A bacterial glyoxalase offers a binder a chemically mixed surface. Exposed backbone groups need hydrogen-bond partners in the right geometry, nonpolar side chains invite burial, and scattered carboxylates are costly to strip of water. A nanobody must reconcile these demands with its framework and its variable loops (CDRs).

Target sequence: MTATYMHIGIPITEKKPNMIYNEAMKFWVSNVDDYDYKVEYLKFEEGTPFPEELHRRWHVAYAVDDLDRYVDDADRVICDPMDAGPGVRLAFVEKDGAVIELYEDKN

Starting nanobody: QVQLQESGGGLVQPGGSLRLSCAASGFTFSDYVMSWVRQAPGEGREWVSDISRDGSVTFYADSVKGRFTIARDNVKNTLYLLMDSLKSDDTAVYYCARSKGLLGGFFNHSLHWGQGTQVTVSS

The two are predicted to dock like this:
């Protein structure tokens, strides 16, 4: 199993400059490259399908080679694996007290 | 160097149509998810549409679904947005963006933008 760090996700209540709104998922997201420490800010709007827990807790995102194995190894699943495009899936889990975003790109 | 050049914007009456193009160079176009994002005067940027690397899967914001069509030509390294039934609320600068994942996902990193093309729908 291989995991490569992508970013830290930080939920916020006040928008930052240059955030992009996703109407389907009802949240704002910043560009990781706009910040020296490679953080990603998120602002969730009312009606978002993301669990409320993700509105409060920071997460660490990793690109992984085997999403199902990392999900099976987790202590708890926050968001079940979802398809994000051909060969692309993601999930959110809790492991050892941390909220982890798991991103799998088989392309 | 990465270059994205949008074109095809202009002034159009409500109910009209426009076709936007984005010429890409300086990278392997077919390795990237491509997106359209727009910014209305005085507003934040709003995701409009994504298209997968091979073009087989598309996503649309609810505000444009059924009216806009995203397409790509990986031979010509060109991204398109076909806009029909335009409304005054569609008035914005439209940007072409390259990403390593779905633009609306917070798992994206490293976005590159074009210069933008102005679309104005007269009220």
């Amino acid at each position: 199993m291989t995991a490569t760090y992508m970013h830290i996700g930080i939920p916020i209540t006040e928008k930052k400059p240059n955030m992009i709104y996703n109407e389907a998922m009802k949240f704002w997201v910043s560009n990781v490259d706009d910040y020296d420490y490679k953080v990603e800010y998120l602002k969730f709007e009312e009606g978002t399908p993301f669990p409320e827990e993700l509105h409060r807790r920071w997460h660490v995102a990793y690109a992984v080679d085997d999403l199902d194995r990392y999900v099976d190894d987790a202590d708890r699943v926050i968001c079940d694996p979802m398809d994000a495009g051909p060969g692309v899936r993601l999930a959110f889990v809790e492991k050892d007290g941390a909220v982890i975003e798991l991103y799998e790109d088989k392309n | 160097q990465v270059q994205l050049q949008e074109s095809g914007g202009g002034l159009v009456q409500p109910g009209g149509s426009l076709r936007l193009s984005c010429a890409a160079s300086g990278f392997t176009f077919s390795d990237y998810v491509m997106s359209w994002v727009r910014q209305a005067p005085g507003e934040g940027r709003e995701w409009v549409s994504d298209i997968s690397r091979d073009g087989s899967v598309t996503f649309y914001a609810d505000s444009v679904k059924g009216r806009f069509t995203i397409a790509r030509d990986n031979v010509k390294n060109t991204l398109y947005l076909l806009m029909d039934s335009l409304k005054s609320d569609d008035t914005a600068v439209y940007y072409c963006a390259r990403s390593k994942g779905l633009l609306g996902g917070f798992f994206n990193h490293s976005l590159h933008w074009g210069q933008g093309t102005q679309v104005t729908v007269s009220s």

All structures here are modelled, so every effect on binding is a prediction rather than a measurement. Numbering runs sequentially along each chain, not by an antibody scheme, and residues belong to the nanobody unless marked as the target's. Each step is compared with the parent sequence, the best design up to that point.

## Step 1: G104V/S110K

Both edits lie in CDR3, where the Gly104 backbone hydrogen-bonds to target Asn22 and Ser110 to target Asp33. Predicted binding is weaker, and the parent sequence stays. The variant has no reliable placement, so whether lysine reaches the nearby carboxylate is unknown.

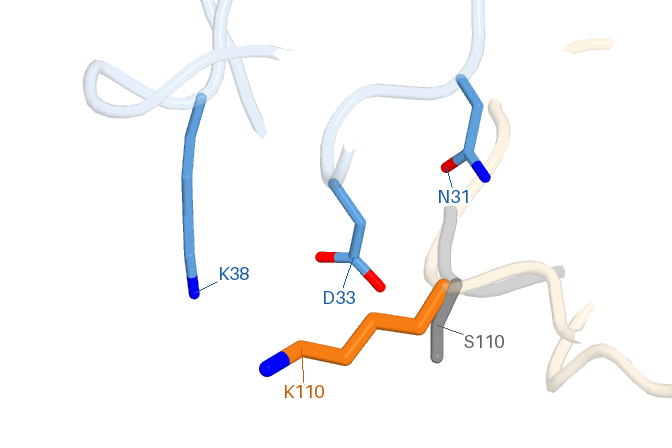
S110K is shown with the old side chain in gray, the new one in orange, and target Asn31, Asp33 and Lys38 in blue. Here and below, any dashes link polar atoms that lie close in one sampled model; the text follows the consensus of the predictions, so the two can differ.

## Step 2: R53D/G104P/G105N

Arg53 in CDR2 forms a salt bridge with target Asp105 and touches target Asn107. Gly104 bonds to target Asn22, which Gly105 grazes. The calculation disfavors the variant and leaves its position uncertain. Aspartate may repel the former salt-bridge partner, and proline may constrain CDR3.

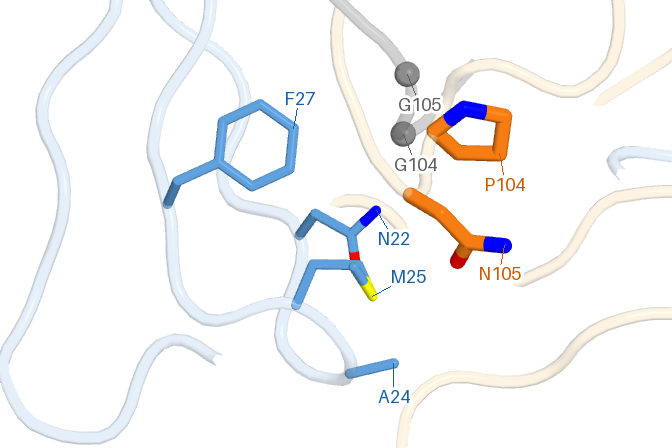
G105N and G104P are overlaid on the parent's pose near target Asn22, Ala24, Met25 and Phe27.

## Step 3: L102N/F107L/S110R

In CDR3, Leu102 rests against target Ala84, Phe107 meets target Leu90, and Ser110 bonds to target Asp33. Predicted binding is reduced. Without a dependable model of the complex, the loss cannot be traced to any one edit.

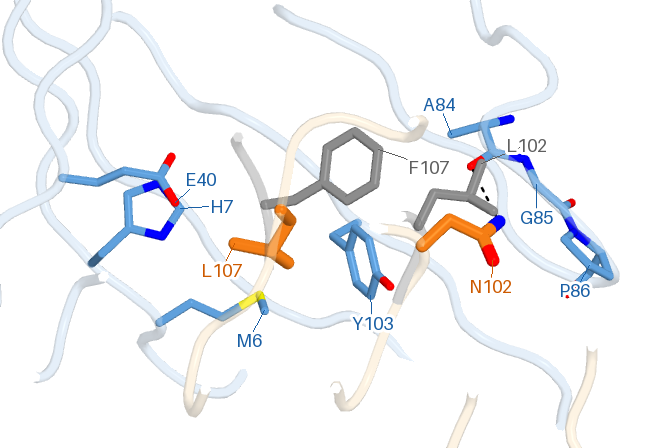
F107L and L102N appear with target Met6, His7, Ala84 and Tyr103.

## Step 4: L102F/F107L

Leucine and phenylalanine trade places at the positions facing target Ala84 and Leu90. Predicted binding is essentially unchanged, and the parent sequence is kept. Phe102 lies against target Gly85 and Pro86, Leu107 meets target Tyr103, and Phe106 picks up target Leu90. One set of nonpolar contacts apparently substitutes for another.

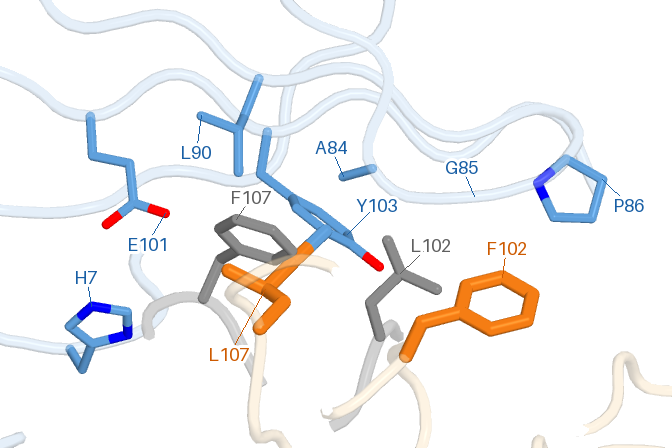
F107L and L102F are shown among target Gly85, Pro86, Leu90 and Tyr103.

## Step 5: R53H/D54V

In CDR2, Arg53 pairs with target Asp105, while Asp54 has no lasting partner. The variant is inferior by the score and cannot be placed reliably. Histidine, shorter and mostly neutral, is probably a poor substitute in a salt bridge, though valine may also contribute.

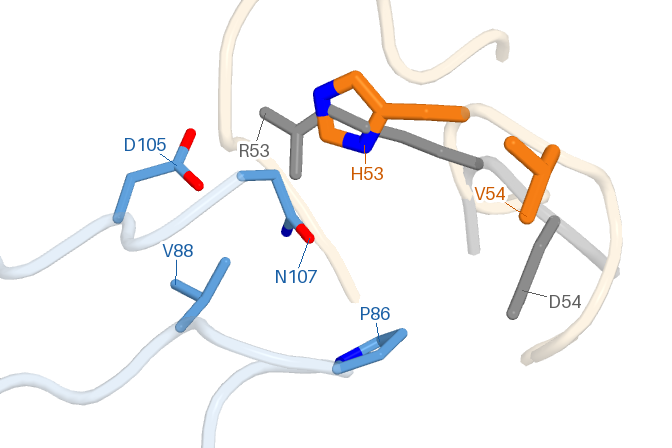
R53H and D54V appear near target Pro86, Val88, Asp105 and Asn107.

## Step 6: S56W/F106I

Ser56 in CDR2 makes no consistent contact, whereas Phe106 in CDR3 leans on target Phe27 and Phe50. The modelled interaction gets weaker. No trustworthy arrangement emerges to show whether the bulky tryptophan or the branched isoleucine is responsible.

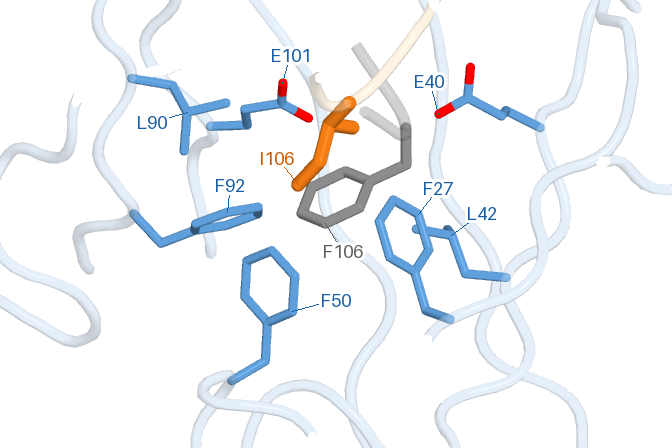
F106I is shown with target Phe27, Phe50, Leu90 and Phe92.

## Step 7: G104Q/F106S/L111D

These CDR3 edits replace the glycine bonded to target Asn22, the ring beside target Phe27 and Phe50, and the leucine against target Asn31. Predicted binding is weaker, and the new contacts are unresolved. Losing glycine's flexibility or adding negative charge near an acidic surface could each be costly.

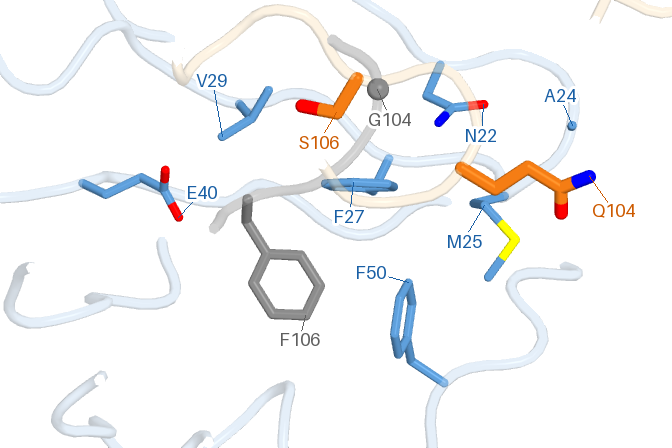
F106S and G104Q are superimposed on the parent's pose beside target Asn22, Phe27 and Phe50.

## Step 8: D54L/F107L

Leucine replaces both Asp54, which has no regular target contact, and Phe107, which touches target Leu90. The pair is disfavored by the calculation, with no credible docking geometry. Because F107L is tolerated in step 4, suspicion falls on D54L, although L102F may compensate in that earlier variant.

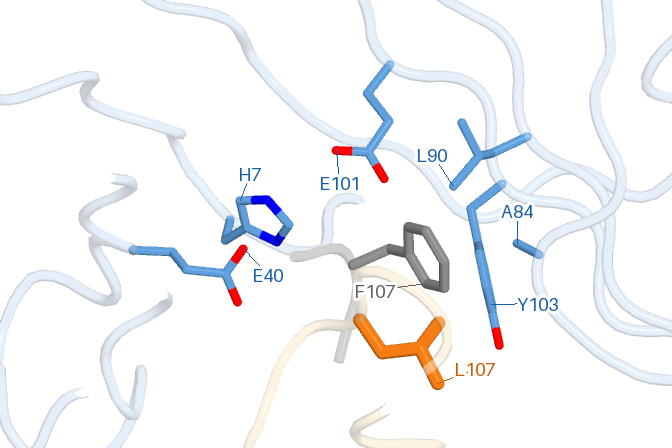
F107L appears among target His7, Leu90, Glu101 and Tyr103.

## Step 9: G101E/G104Q

Two CDR3 glycines gain side chains: Gly101, which brushes target Tyr103, and Gly104, which bonds to target Asn22. Predicted binding is reduced. The complex is poorly defined, but the loop may need backbone angles that glycine adopts most easily.

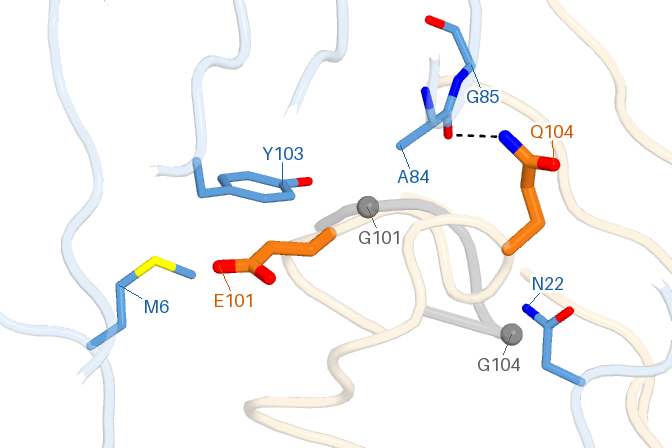
G104Q and G101E are shown with target Asn22, Ala84 and Tyr103.

## Step 10: G104H/F107W/S110R

Three CDR3 residues grow, at the contacts with target Asn22, Leu90 and Asp33, respectively. The result is inferior by the score. Crowding is plausible, but the model is too uncertain to locate it.

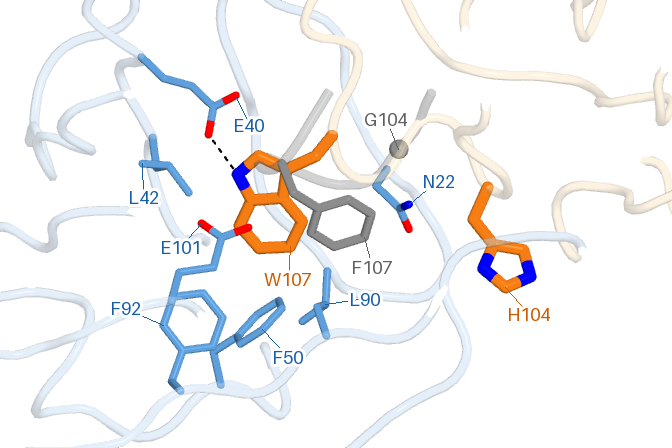
F107W and G104H appear near target Asn22, Phe50, Leu90 and Phe92.

## Step 11: L102H/L111Y

Polar aromatic rings replace the CDR3 leucines that touch target Ala84 and Asn31. The modelled interaction gets weaker, so the starting nanobody remains the parent sequence. No reliable contacts are available to explain the result.

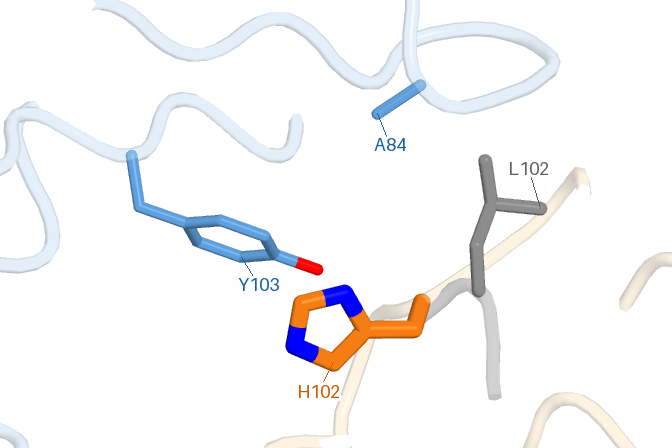
L102H is shown beside target Ala84 and Tyr103.

## Step 12: V57T/L102S/H109S

Val57 in CDR2 touches target Pro86, while Leu102 and His109 in CDR3 touch target Ala84 and Met6. Predicted binding is improved, and all three edits enter the parent sequence.

Thr57 keeps the contact with target Pro86, Ser102 hydrogen-bonds to the backbone of target Ala84, and Ser109 only skims target residues 31–33. Elsewhere, Asp50, Phe59 and Phe106 gain contacts with target Pro86, Gly85 and Leu90, respectively. Small hydroxyl-bearing side chains may let the nanobody settle closer while satisfying exposed backbone, though no single edit can be credited.

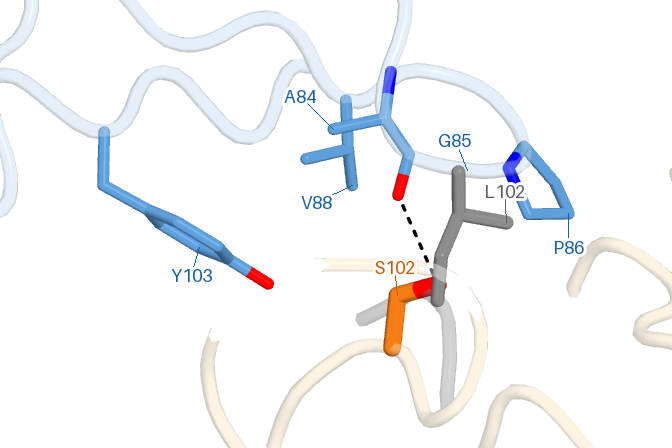
L102S appears with target Ala84, Gly85, Pro86 and Tyr103.

## Step 13: D50Y/R53A

In CDR2, Asp50 now lies against target Pro86, and Arg53 still pairs with target Asp105. Predicted binding is far weaker, and the edits are discarded. The variant finds no convincing placement. Alanine cannot form the salt bridge, and tyrosine may be too large beside the proline.

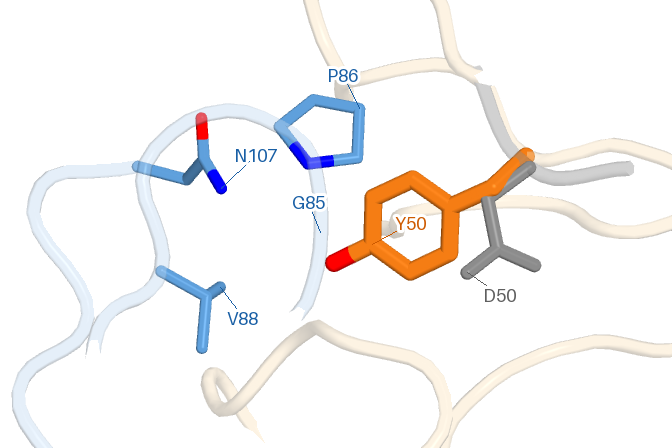
D50Y is shown near target Gly85, Pro86, Val88 and Asn107.

## Step 14: G105A/F106G

In the parent sequence, Gly105 shares a backbone-to-backbone hydrogen bond with target Ala84. Phe106 occupies a largely nonpolar patch that includes target Phe27, Phe50, Leu90 and Phe92, along with target Glu101. Predicted binding is far stronger, and both edits are carried forward.

Ala105 keeps the hydrogen bond and also nestles against target Ala84, while Gly106 hardly reaches the target. Phe59 gains contact with target Ala84. At target Asn107, Ser52 adds a contact and Thr57 a hydrogen bond as Arg53 loses its contact. Giving up a well-surrounded ring would normally be costly, so the pair may allow better seating of both loops. The two contributions cannot be separated.

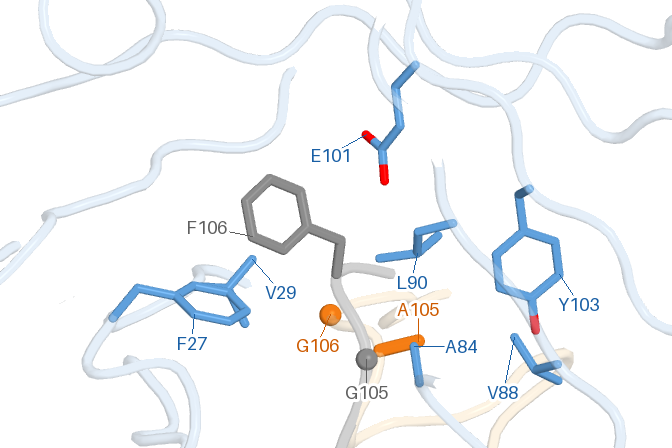
F106G and G105A appear among target Phe27, Val29, Ala84 and Leu90.

## Step 15: S52Q/G104N

Ser52 in CDR2 touches target Pro86 and Asn107, and the Gly104 backbone bonds to target Asn22. The calculation strongly disfavors the variant, and the parent sequence stands.

Asn104 retains the backbone bond and adds hydrogen bonds to target Asn22 and the backbone of target Ala84. However, Gln52 loses target Pro86, and framework Trp47 no longer rests on target Asn22. The added bonds may not repay the lost packing and the cost of desolvating amides.

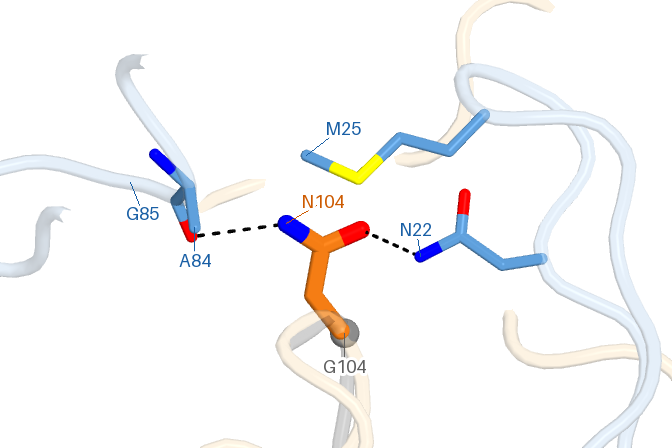
G104N is shown with target Asn22, Met25, Ala84 and Gly85.

## Step 16: T57V/G104A

Thr57 touches target Pro86 and hydrogen-bonds to target Asn107, while Gly104 bonds to target Asn22. The modelled interaction gets much weaker, and neither edit is kept.

Ala104 preserves the backbone bond, and Ser102 regains a bond to target Ala84. Val57 still touches target Pro86 but lacks the hydroxyl for target Asn107, which also loses contact with Ser52. That loss, strain from replacing glycine, or both could explain the decline.

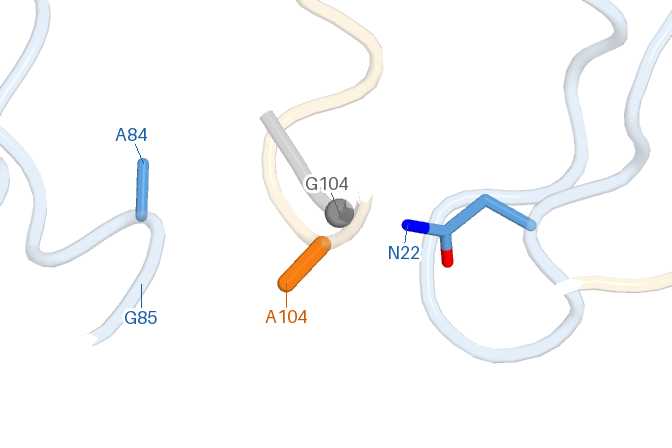
G104A appears beside target Asn22, Ala84 and Gly85.

## What the target asks of a binder

The best design comes from step 14 and carries V57T/L102S/G105A/F106G/H109S. Its predicted binding is far stronger than that of the starting nanobody, although its interface is modelled with only moderate confidence.

Final sequence: QVQLQESGGGLVQPGGSLRLSCAASGFTFSDYVMSWVRQAPGEGREWVSDISRDGSTTFYADSVKGRFTIARDNVKNTLYLLMDSLKSDDTAVYYCARSKGSLGAGFNSSLHWGQGTQVTVSS

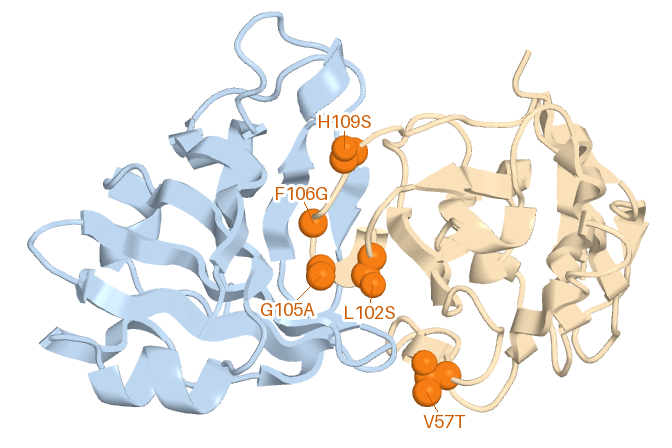
The final complex shows the target in pale blue and the nanobody in pale orange, with side chains that differ from the start as orange spheres.

The predictions favor a close fit built on backbone hydrogen bonds. Framework Arg45 and Trp47 pair with the backbone of target Tyr21. In CDR3, the backbones of Ser102, Gly104, Ala105 and Ser110 engage target Tyr103, Asn22, Ala84 and Asp33, respectively. Large nonpolar side chains surround these bonds: Leu103 and Trp113 cover target Ile20, Phe107 meets target Met6 and Tyr103, and Phe59 lies along target residues 83–86.

In CDR2, the favored combination has arginine at 53 for target Asp105, a hydroxyl at 57 for target Asn107, and compact residues at 50 and 52 beside target Pro86. In CDR3, it has small residues at 102, 105, 106 and 109. The predictions argue against replacing Gly104, Arg53 or Asp54, or putting a long cation at 110, though each is tested only alongside other edits. Overall fit appears to matter more than the extent of any one side chain's contacts.